The target was the SCA7 domain of human Ataxin-7-like protein 2.

Target sequence: RKMARKECDLNRQCGVINPETKKICTRLLTCKIHSVHQRREVQGRAKDFDVLVAELKANSRKGESPKE

Starting antibody Fv: VH: QVQLVESGGGVVRPGRSLRLSCAASGFTFRYYWMNWVRQAPGKGLEWVAYITAGSSSIYYRDSVKGRFTISRDDSKNTLYLQMNSLRTEDTAVYYCARVFIIYLVGGGAASVMDVWGLGTTVTVSS VL: DIVMTQSPLSLSVTPGEPASISCRSSQSLLLFEDYYSLDWYLQKPGHSPQLLIYLASNRASGVPDRFSGSGSGTEYTLKISRVEAEDVGVYYCMQGLEISLTFGQGTKLEIK

Predicted complex (target, then binder):
């Protein structure tokens, strides 16, 4: 039986592959399971990992309201 | 142009060491998993070891565990195989191979050796 | 380890005729529902191996369409619709399902 298939978004997600299970980690780029070193070397991201993390963090901060 | 060139092969007596290098060019080396595969004279292909991108995982065939060490230097675009305590059965042409990752629908990944090096010959004989 | 068994081990073919090589695995190579982790390589005389087919049925870049792969579970086939002189060499199947990668024994293809 086929479920609706989802592709990993390598520009927003961790993407580290477990070589034993062949599964892709789908946590965010800021994943706490895999090291920065592992996440930096994921194949197939559109930009360098550090750039993508900075973009992710910048988008998260857009929701912050400064106190006036 | 994607290219892999092995070096460091030679003729040595049993019990000695050799270090193989695989120089990569034409692609962003640090993103690719890498394999060593060997072929004894007149024989088929035999996987030896692989290393994931970022050196986060390393695996060996049982017959070389404890004797061989795979490593990589991403700043030099080079893969290495340190071979210690060499035996006559290690005699082979050694190839490095680049691993391309295919991201499958449904959250899995496949790996394929899409580019192979030219090979370097190791002969272990008395 | 997964044992990969090829047949025939040697094949002699008249140019322009078809060829078929079988590969059997000691267990299913199923990877996530409908993918099969079976690849085919060709080693031409005096050369390093080159990827022909991956995931049982996908041609690698630059591989002519006279090469096709099929199969599922434990049985796989590589077909060449019309053998050409440049197809001479040894063909290997390989499983990529387990960490310990294993190859078939090889099938030597020669021209009659």
């Amino acid at each position: 039986r086929k479920m609706a298939r989802k592709e990993c978004d390598l520009n927003r997600q961790c993407g580290v592959i477990n070589p034993e299970t062949k599964k892709i980690c789908t946590r965010l780029l800021t994943c706490k399971i895999h090291s920065v070193h592992q996440r930096r070397e994921v194949q197939g991201r559109a930009k360098d990992f550090d750039v993508l993390v900075a973009e992710l963090k910048a988008n998260s901060r857009k929701g912050e309201s400064p106190k006036e | 142009q994607v290219q892999l060139v092995e070096s460091g092969g030679g003729v040595v007596r049993p019990g000695r060491s050799l270090r193989l290098s695989c120089a990569a060019s034409g692609f962003t080396f640090r993103y690719y998993w890498m394999n060593w595969v060997r072929q004894a004279p007149g024989k088929g292909l035999e996987w030896v070891a692989y290393i994931t991108a970022g050196s986060s995982s390393i695996y060996y065939r049982d017959s070389v565990k404890g004797r061989f060490t795979i490593s990589r230097d991403d700043s030099k675009n080079t893969l290495y195989l340190q071979m210690n305590s060499l035996r006559t059965e290690d005699t082979a042409v050694y190839y490095c191979a680049r691993v391309f990752i295919i991201y499958l629908v449904g959250g899995g990944a496949a790996s394929v050796m899409d580019v192979w090096g030219l090979g370097t010959t190791v002969t272990v004989s008395s | 380890d997964i044992v990969m068994t090829q047949s025939p081990l040697s094949l002699s073919v008249t140019p322009g005729e078809p060829a078929s090589i079988s590969c059997r695995s000691s267990q299913s190579l199923l990877l996530f529902e409908d993918y099969y982790s079976l690849d085919w390589y060709l080693q031409k005389p005096g050369h390093s191996p080159q990827l022909l087919i991956y995931l049982a049925s996908n041609r690698a870049s630059g591989v002519p369409d006279r090469f096709s792969g099929s199969g599922s579970g434990t049985e796989y086939t590589l077909k060449i619709s019309r053998v050409e002189a440049e197809d001479v060499g040894v063909y290997y199947c390989m499983q990529g399902l387990e960490i310990s990668l294993t190859f078939g024994q090889g099938t030597k293809l020669e021209i009659k």

All structures and effects on binding were predictions from evaluating modelled interfaces, not measurements.

Round 1 combined VH V99T, VH V105E and VL F32D (numbered sequentially along each chain), and was predicted to bind worse than the starting design, which remained the template. VH T99 gained a backbone hydrogen bond to target Q43, but VH E105 shifted from target R5 and E7 to M3 and K6. VL D32 gave up the phenyl ring's contact with target K22 and K23. An aromatic ring can lie along lysine's hydrocarbon stem, which a short carboxylate may have been unable to replace.

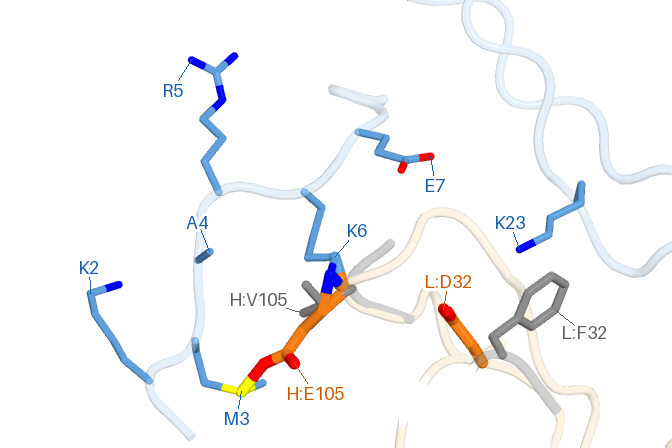
VH V105E and VL F32D are shown near target M3, R5, K6, E7 and K23, with old side chains gray, new ones orange and target residues blue. Here and below, any dashes link polar atoms that lie close in one sampled model; only those that persist from model to model count as bonds in the text.

Round 2 tried VH R30Y, VH S57W and VL D34Q, with little change in predicted binding. VH W57 reached target V16 and P19, while the other substitutions removed salt bridges to target E41 and R5. Added nonpolar contact may have offset the lost charge pairing. None was kept.

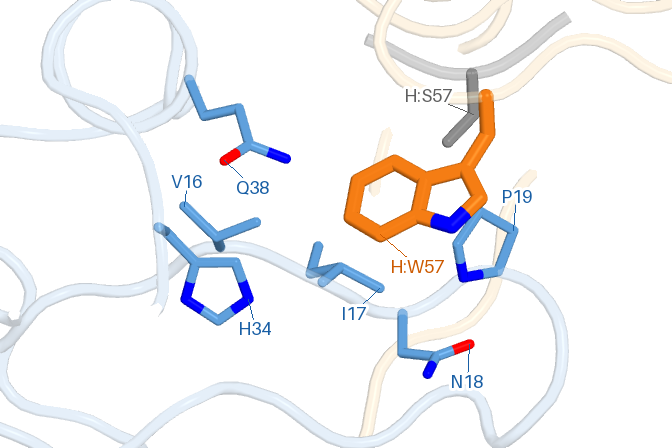
VH S57W is shown with target V16, I17, P19 and Q38.

In round 3, VH Y31K and VH A53S left the design about as likely to bind, by the model, and the template stood. Both new side chains stayed against target E41 and added hydrogen bonds to the target backbone, VH K31 at R40 and VH S53 at E41. Elsewhere, VH G106 lost its backbone bond to target K6, possibly cancelling the gain.

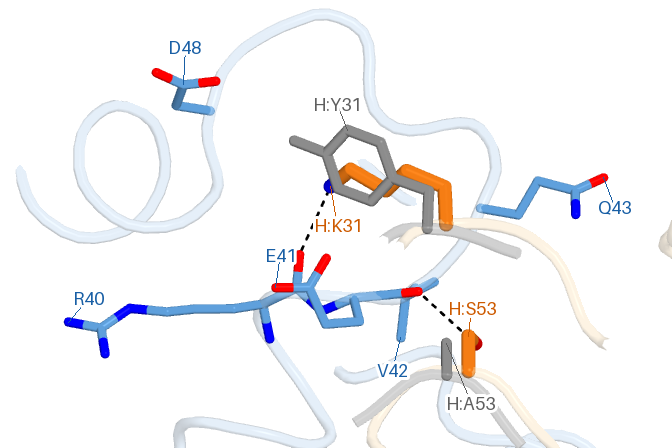
VH Y31K and VH A53S are shown beside target R40, E41 and Q43.

Round 4 paired VH A53S with VL F32S, was predicted to weaken binding slightly, and was set aside. VH S53 again bonded to the backbone of target E41, but VL S32 lost touch with target K22 and K23. VH G106 and VH G107 also lost their backbone bonds to target K6 and I24. As in round 1, removing the ring that covered the lysines was a plausible cost.

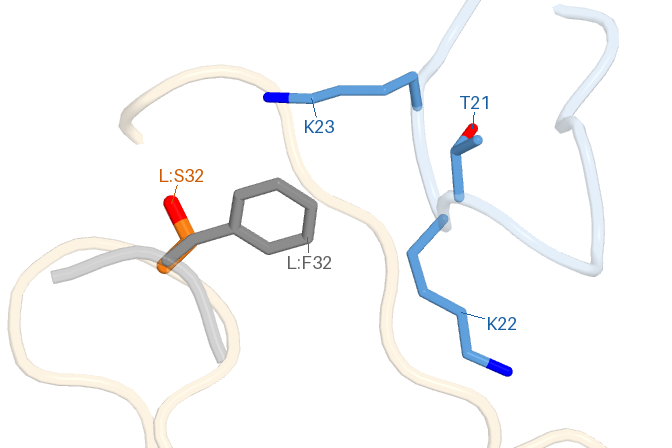
VL F32S is shown with target T21, K22 and K23.

Round 5 introduced VH Y31K and VH G108R, and the design was predicted to bind better. In CDR-H3, VH R108 lay against target K23, where glycine had offered no side chain, while VL F32 left target K22 and K23. VL L97 gained a backbone hydrogen bond to target K22, and VH K31 kept the one to target Q43. Contact along the long arginine may have outweighed its like-charge repulsion with the lysine, although neither substitution was tested alone. Both entered the template.

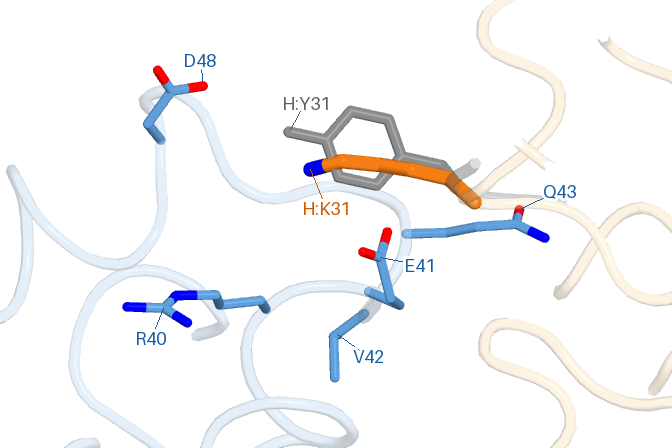
VH Y31K is shown near target R40, E41 and Q43.

Round 6, VH V105T with VH G107S, made no appreciable difference to predicted binding and was not retained. VH T105 only grazed target E7, whereas valine had rested on both R5 and E7. VH S107 preserved the bond to target I24, which ran between backbones and needed no particular side chain.

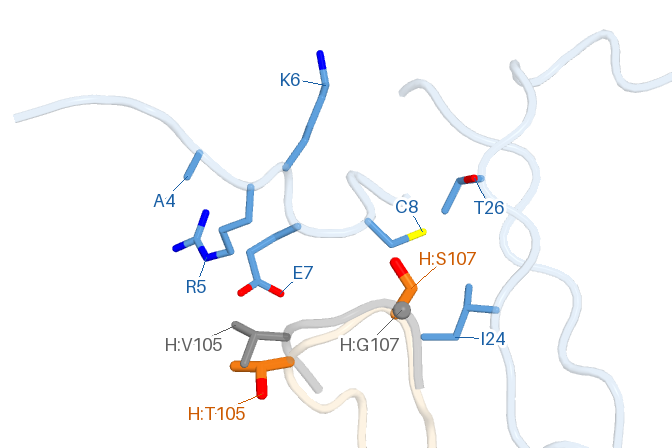
VH G107S and VH V105T are shown with target R5, E7, I24 and T26.

With VH R30L, VH W33V and VH V105W, round 7 was far less likely to bind, by the model, and was discarded. The antibody could not be placed reliably, so its new contacts were unknown. In the template, VH R30 had formed a salt bridge with target E41, VH W33 had covered target I17 and P19, and VH V105 had touched target R5 and E7. Round 2 had tolerated losing that salt bridge, leaving the smaller VH V33 or bulkier VH W105 as likelier causes.

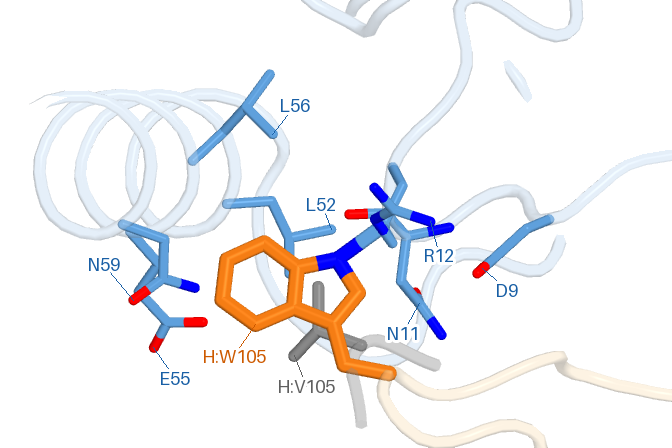
VH V105W is shown near target D9, N11, R12 and L56, with the old binder laid onto the new pose.

Round 8 tested VH F100R and VH V105T, and predicted binding stayed level. VH R100 remained at the fringe of target Q43, like the phenylalanine before it, and VH T105 touched target A4 and E7 instead of R5 and E7. Neither appeared to add much, and the template was unchanged.

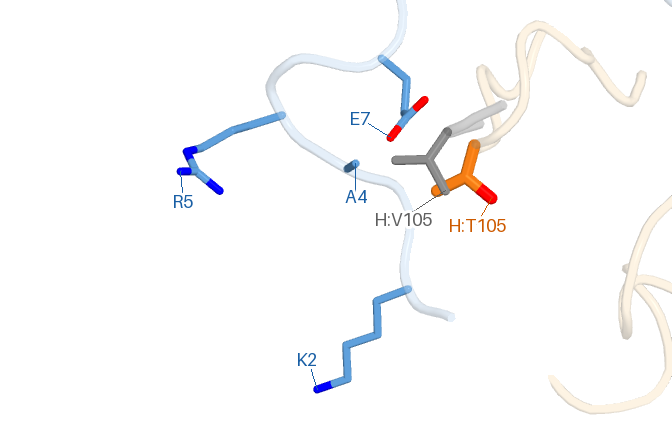
VH V105T is shown beside target A4, R5 and E7.

In round 9, VH A53S, VH G54A and VH G107S were together predicted to strengthen binding. VH A54 exchanged glycine's backbone hydrogen bond to target H37 for close contact with the helical residues H37, Q38 and E41. VH S53 only skimmed target E41, and VH S107 kept the backbone bond to target I24. A methyl group fitting against the helix seemed the simplest explanation, though it was never isolated. All three were carried forward.

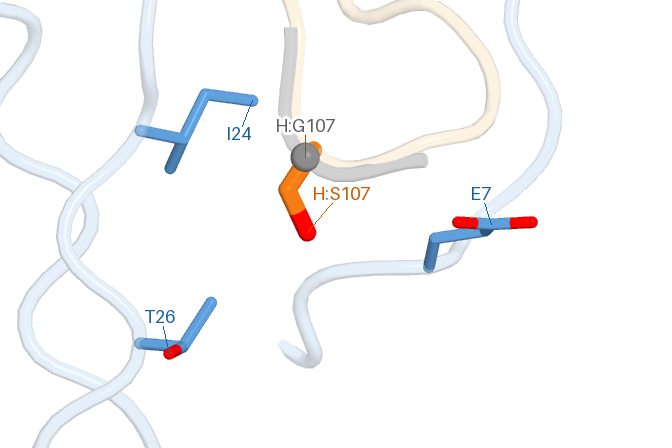
VH G107S is shown with target E7, I24 and T26.

Round 10 made VH W33I and VH S107M, was predicted to bind far worse, and was dropped. The model found no dependable arrangement for the complex. As in round 7, a branched aliphatic residue had replaced the broad indole over target I17 and P19, suggesting that hydrophobicity alone was insufficient there. A contribution from VH M107 could not be excluded.

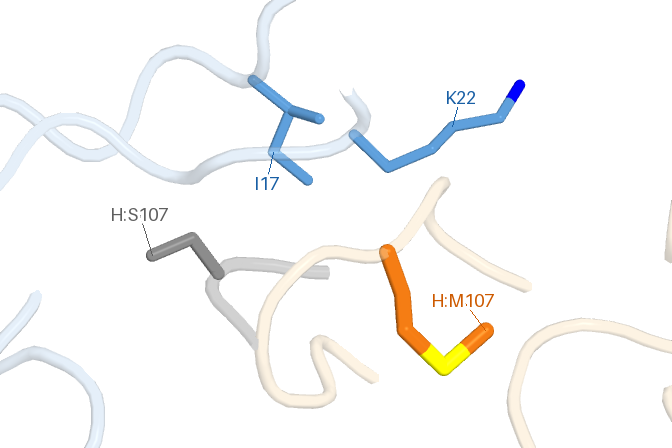
VH S107M is shown near target I17 and K22, with the old binder laid onto the new pose.

Round 11 brought together VH F100R, VH V105T, VL G96N and VL I99T, giving a design more likely to bind, by the model. VL N96 made a backbone hydrogen bond to target K22, which glycine had scarcely reached. VL T99 preserved contact with target P19 and E20, VH T105 settled against target R5, and VH R100 stayed peripheral. The VH pair had been neutral in round 8, which pointed toward the VL pair, although the background had since changed. All four joined the template.

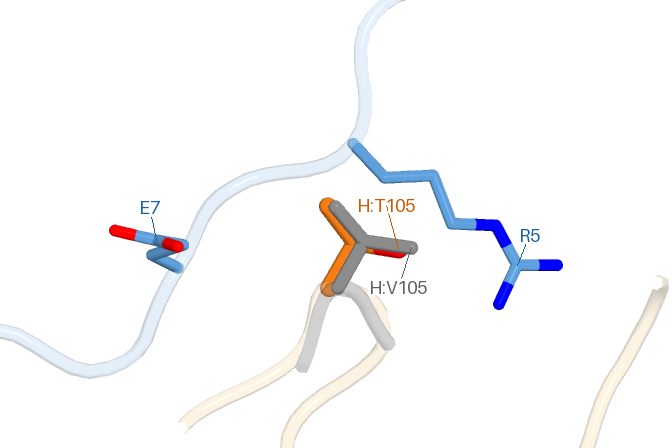
VH V105T is shown with target R5 and E7.

Round 12, with VH S107W and VL E98Q, was predicted to bind about as well as the template and did not replace it. VH W107 kept the backbone bond to target I24 and spread across K6, E7, C8 and T26, while VL Q98 stayed marginal to target K22. VL L97 lost its bond to target K22 and VL T99 left target P19, perhaps balancing the extra surface.

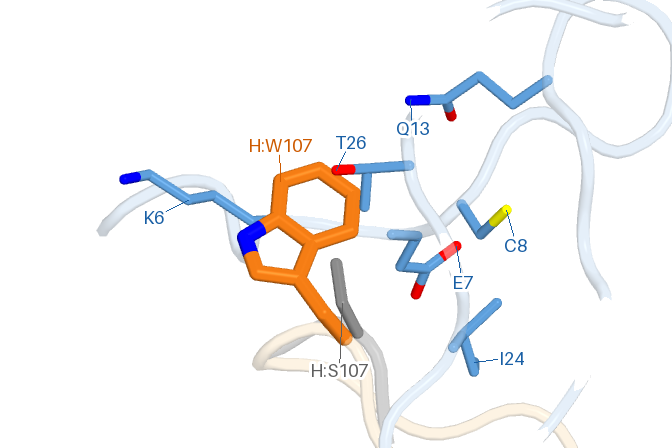
VH S107W is shown among target K6, E7, C8, I24 and T26.

The substitutions of round 13, VH W33E, VH A54Q, VH T105E and VH R108E, were predicted to weaken binding greatly. VH E33 abandoned target I17 and P19, and VH Q54 kept target Q38 but lost H37. VH E105 moved from target R5 to A4 and the acidic E7. VH E108 formed a salt bridge with target K23, yet this did not rescue the design, and none was kept. Every large drop so far had involved replacing VH W33, consistent with that ring anchoring the interface.

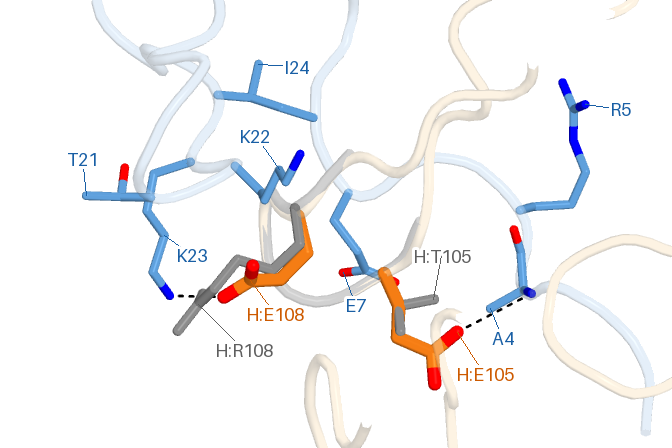
VH R108E and VH T105E are shown with target A4, R5, E7 and K23.

Round 14 tried VH T52Q and VH Y103F and was predicted to bind worse, so the template stood. VH F103 retained contact with target L10, I17, I24 and Q43 but lacked the hydroxyl that had bonded to the Q43 backbone. VH Q52 bonded to the backbone of target I17 and moved onto P19, which VH W33 no longer touched. VL N96 also lost its bond to target K22. The longer glutamine may have disturbed the tryptophan, but its effect could not be separated from the missing hydroxyl.

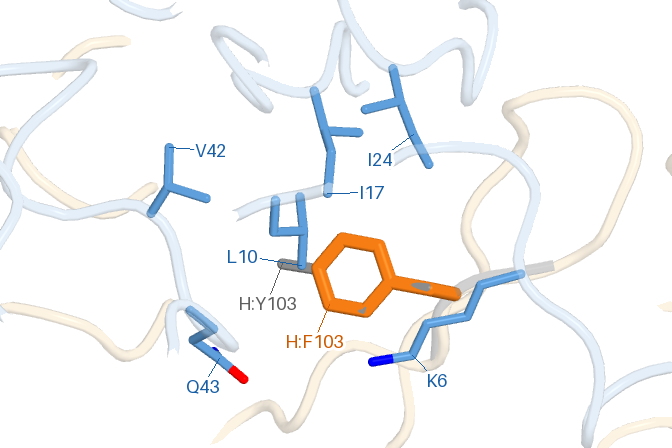
VH Y103F is shown among target L10, I17, I24 and Q43.

After VH I101N and VL F32Q in round 15, predicted binding was essentially unchanged, and neither was adopted. VL F32 had no stable target contact in this template, which probably made it replaceable. VH N101 still touched target I17 but left Q43, and hydrogen bonds from VH Y103 to target Q43 and from CDR-L3 to target K22 disappeared. The contacts did not explain why these losses cost so little.

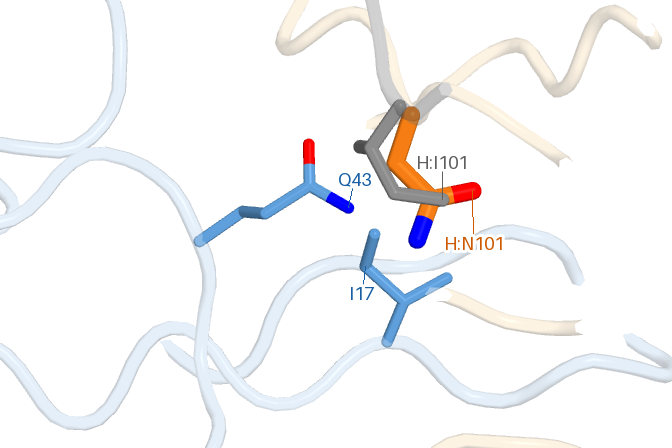
VH I101N is shown with target I17 and Q43.

Round 16 combined VH R108I and VL E98K and was neither more nor less likely to bind, by the model. VH I108 lay against target K22 and K23 without arginine's like charge, and VL K98 remained at the edge of target K22. This suggested that contact with the lysine stems mattered more than charge at VH 108. The template was retained.

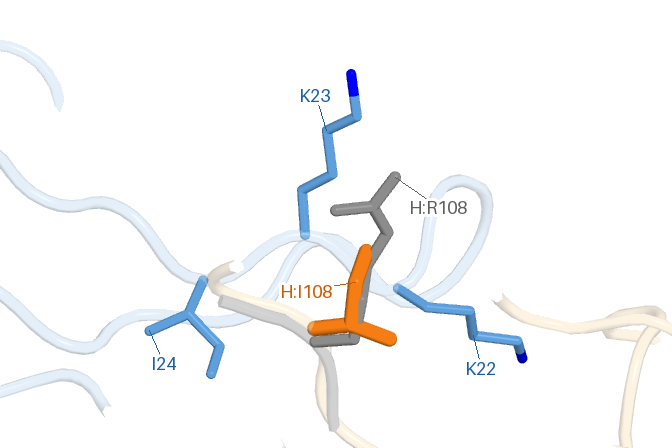
VH R108I is shown beside target K22, K23 and I24.

Round 17 introduced VH K31Y, VH Y103M and VL L97D; predicted binding held steady, as did the template. VH M103 kept target L10 and I24 but lost I17 and Q43, and VL D97 lost the backbone bond to target K22. VH Y31 traded lysine's salt bridge to target E41 for contact with E41 and Q43, while VH R30 picked up a bond to the backbone of target R40. Those gains may have compensated.

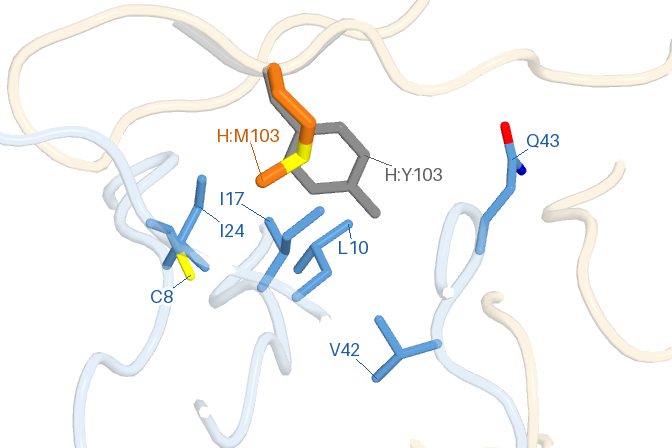
VH Y103M is shown with target L10, I17, I24 and Q43.

In round 18, VH A54H, VH S56L, VH G106D and VH S107F were predicted to weaken binding and were not kept. VH H54 and VH L56 added bulk at target H37 and Q38 without reaching new residues. VH D106 made a backbone bond to target K6, and VH F107 covered the surface tryptophan had in round 12. The same VL contacts with target K22 and P19 were lost, along with the bond from VH K31 to target R40. Since round 12 had been neutral, crowding at the helix or the added aspartate seemed the likelier cost.

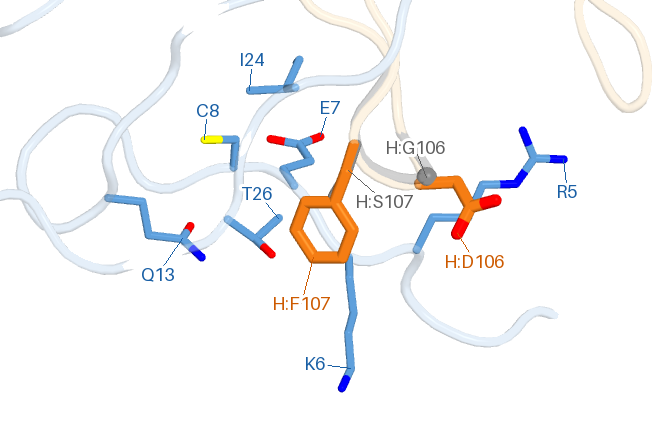
VH S107F and VH G106D are shown with target K6, E7, C8, I24 and T26.

The best design was the round 11 template, predicted to bind far better than the start, with a confidently modelled interface. It carried Y31K, A53S, G54A, F100R, V105T, G107S and G108R in VH, and G96N and I99T in VL.

Final design: VH: QVQLVESGGGVVRPGRSLRLSCAASGFTFRKYWMNWVRQAPGKGLEWVAYITSASSSIYYRDSVKGRFTISRDDSKNTLYLQMNSLRTEDTAVYYCARVRIIYLTGSRAASVMDVWGLGTTVTVSS VL: DIVMTQSPLSLSVTPGEPASISCRSSQSLLLFEDYYSLDWYLQKPGHSPQLLIYLASNRASGVPDRFSGSGSGTEYTLKISRVEAEDVGVYYCMQNLETSLTFGQGTKLEIK

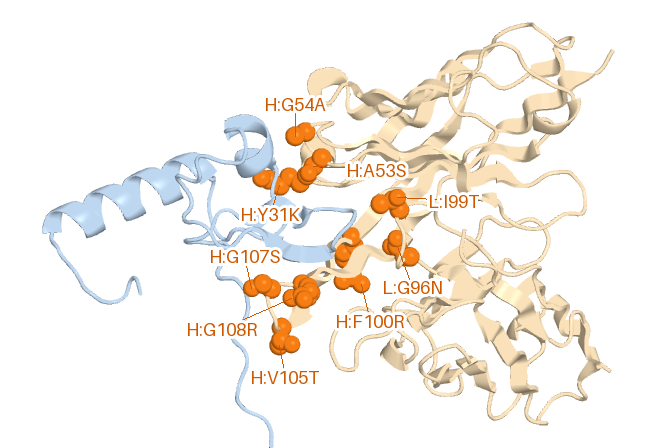
The whole final complex is shown with the target pale blue, the binder pale orange and side chains that differ from the start as orange spheres.

Although substitutions were always tested in groups, the predictions most consistently favored tryptophan at VH 33 over target I17 and P19. Beside it, they favored a large hydrophobic residue at VH 103 against target L10 and I24, with methionine tolerated in place of tyrosine. At the target's helical H37, Q38 and E41, they favored the small VH S53 and VH A54, while the salt bridges from VH R30 and VH K31 appeared replaceable. Along the target's K22 to I24 strand, the favored design made backbone hydrogen bonds through VH 107, VH 109, VL 96 and VL 97, and offered target K23 a side chain with hydrocarbon surface at VH 108. The predictions disfavored combinations that replaced VH W33, enlarged VH 52 or took VH 54 beyond alanine, put glutamate or tryptophan at VH 105, or removed VL F32 while it still covered the target's lysines.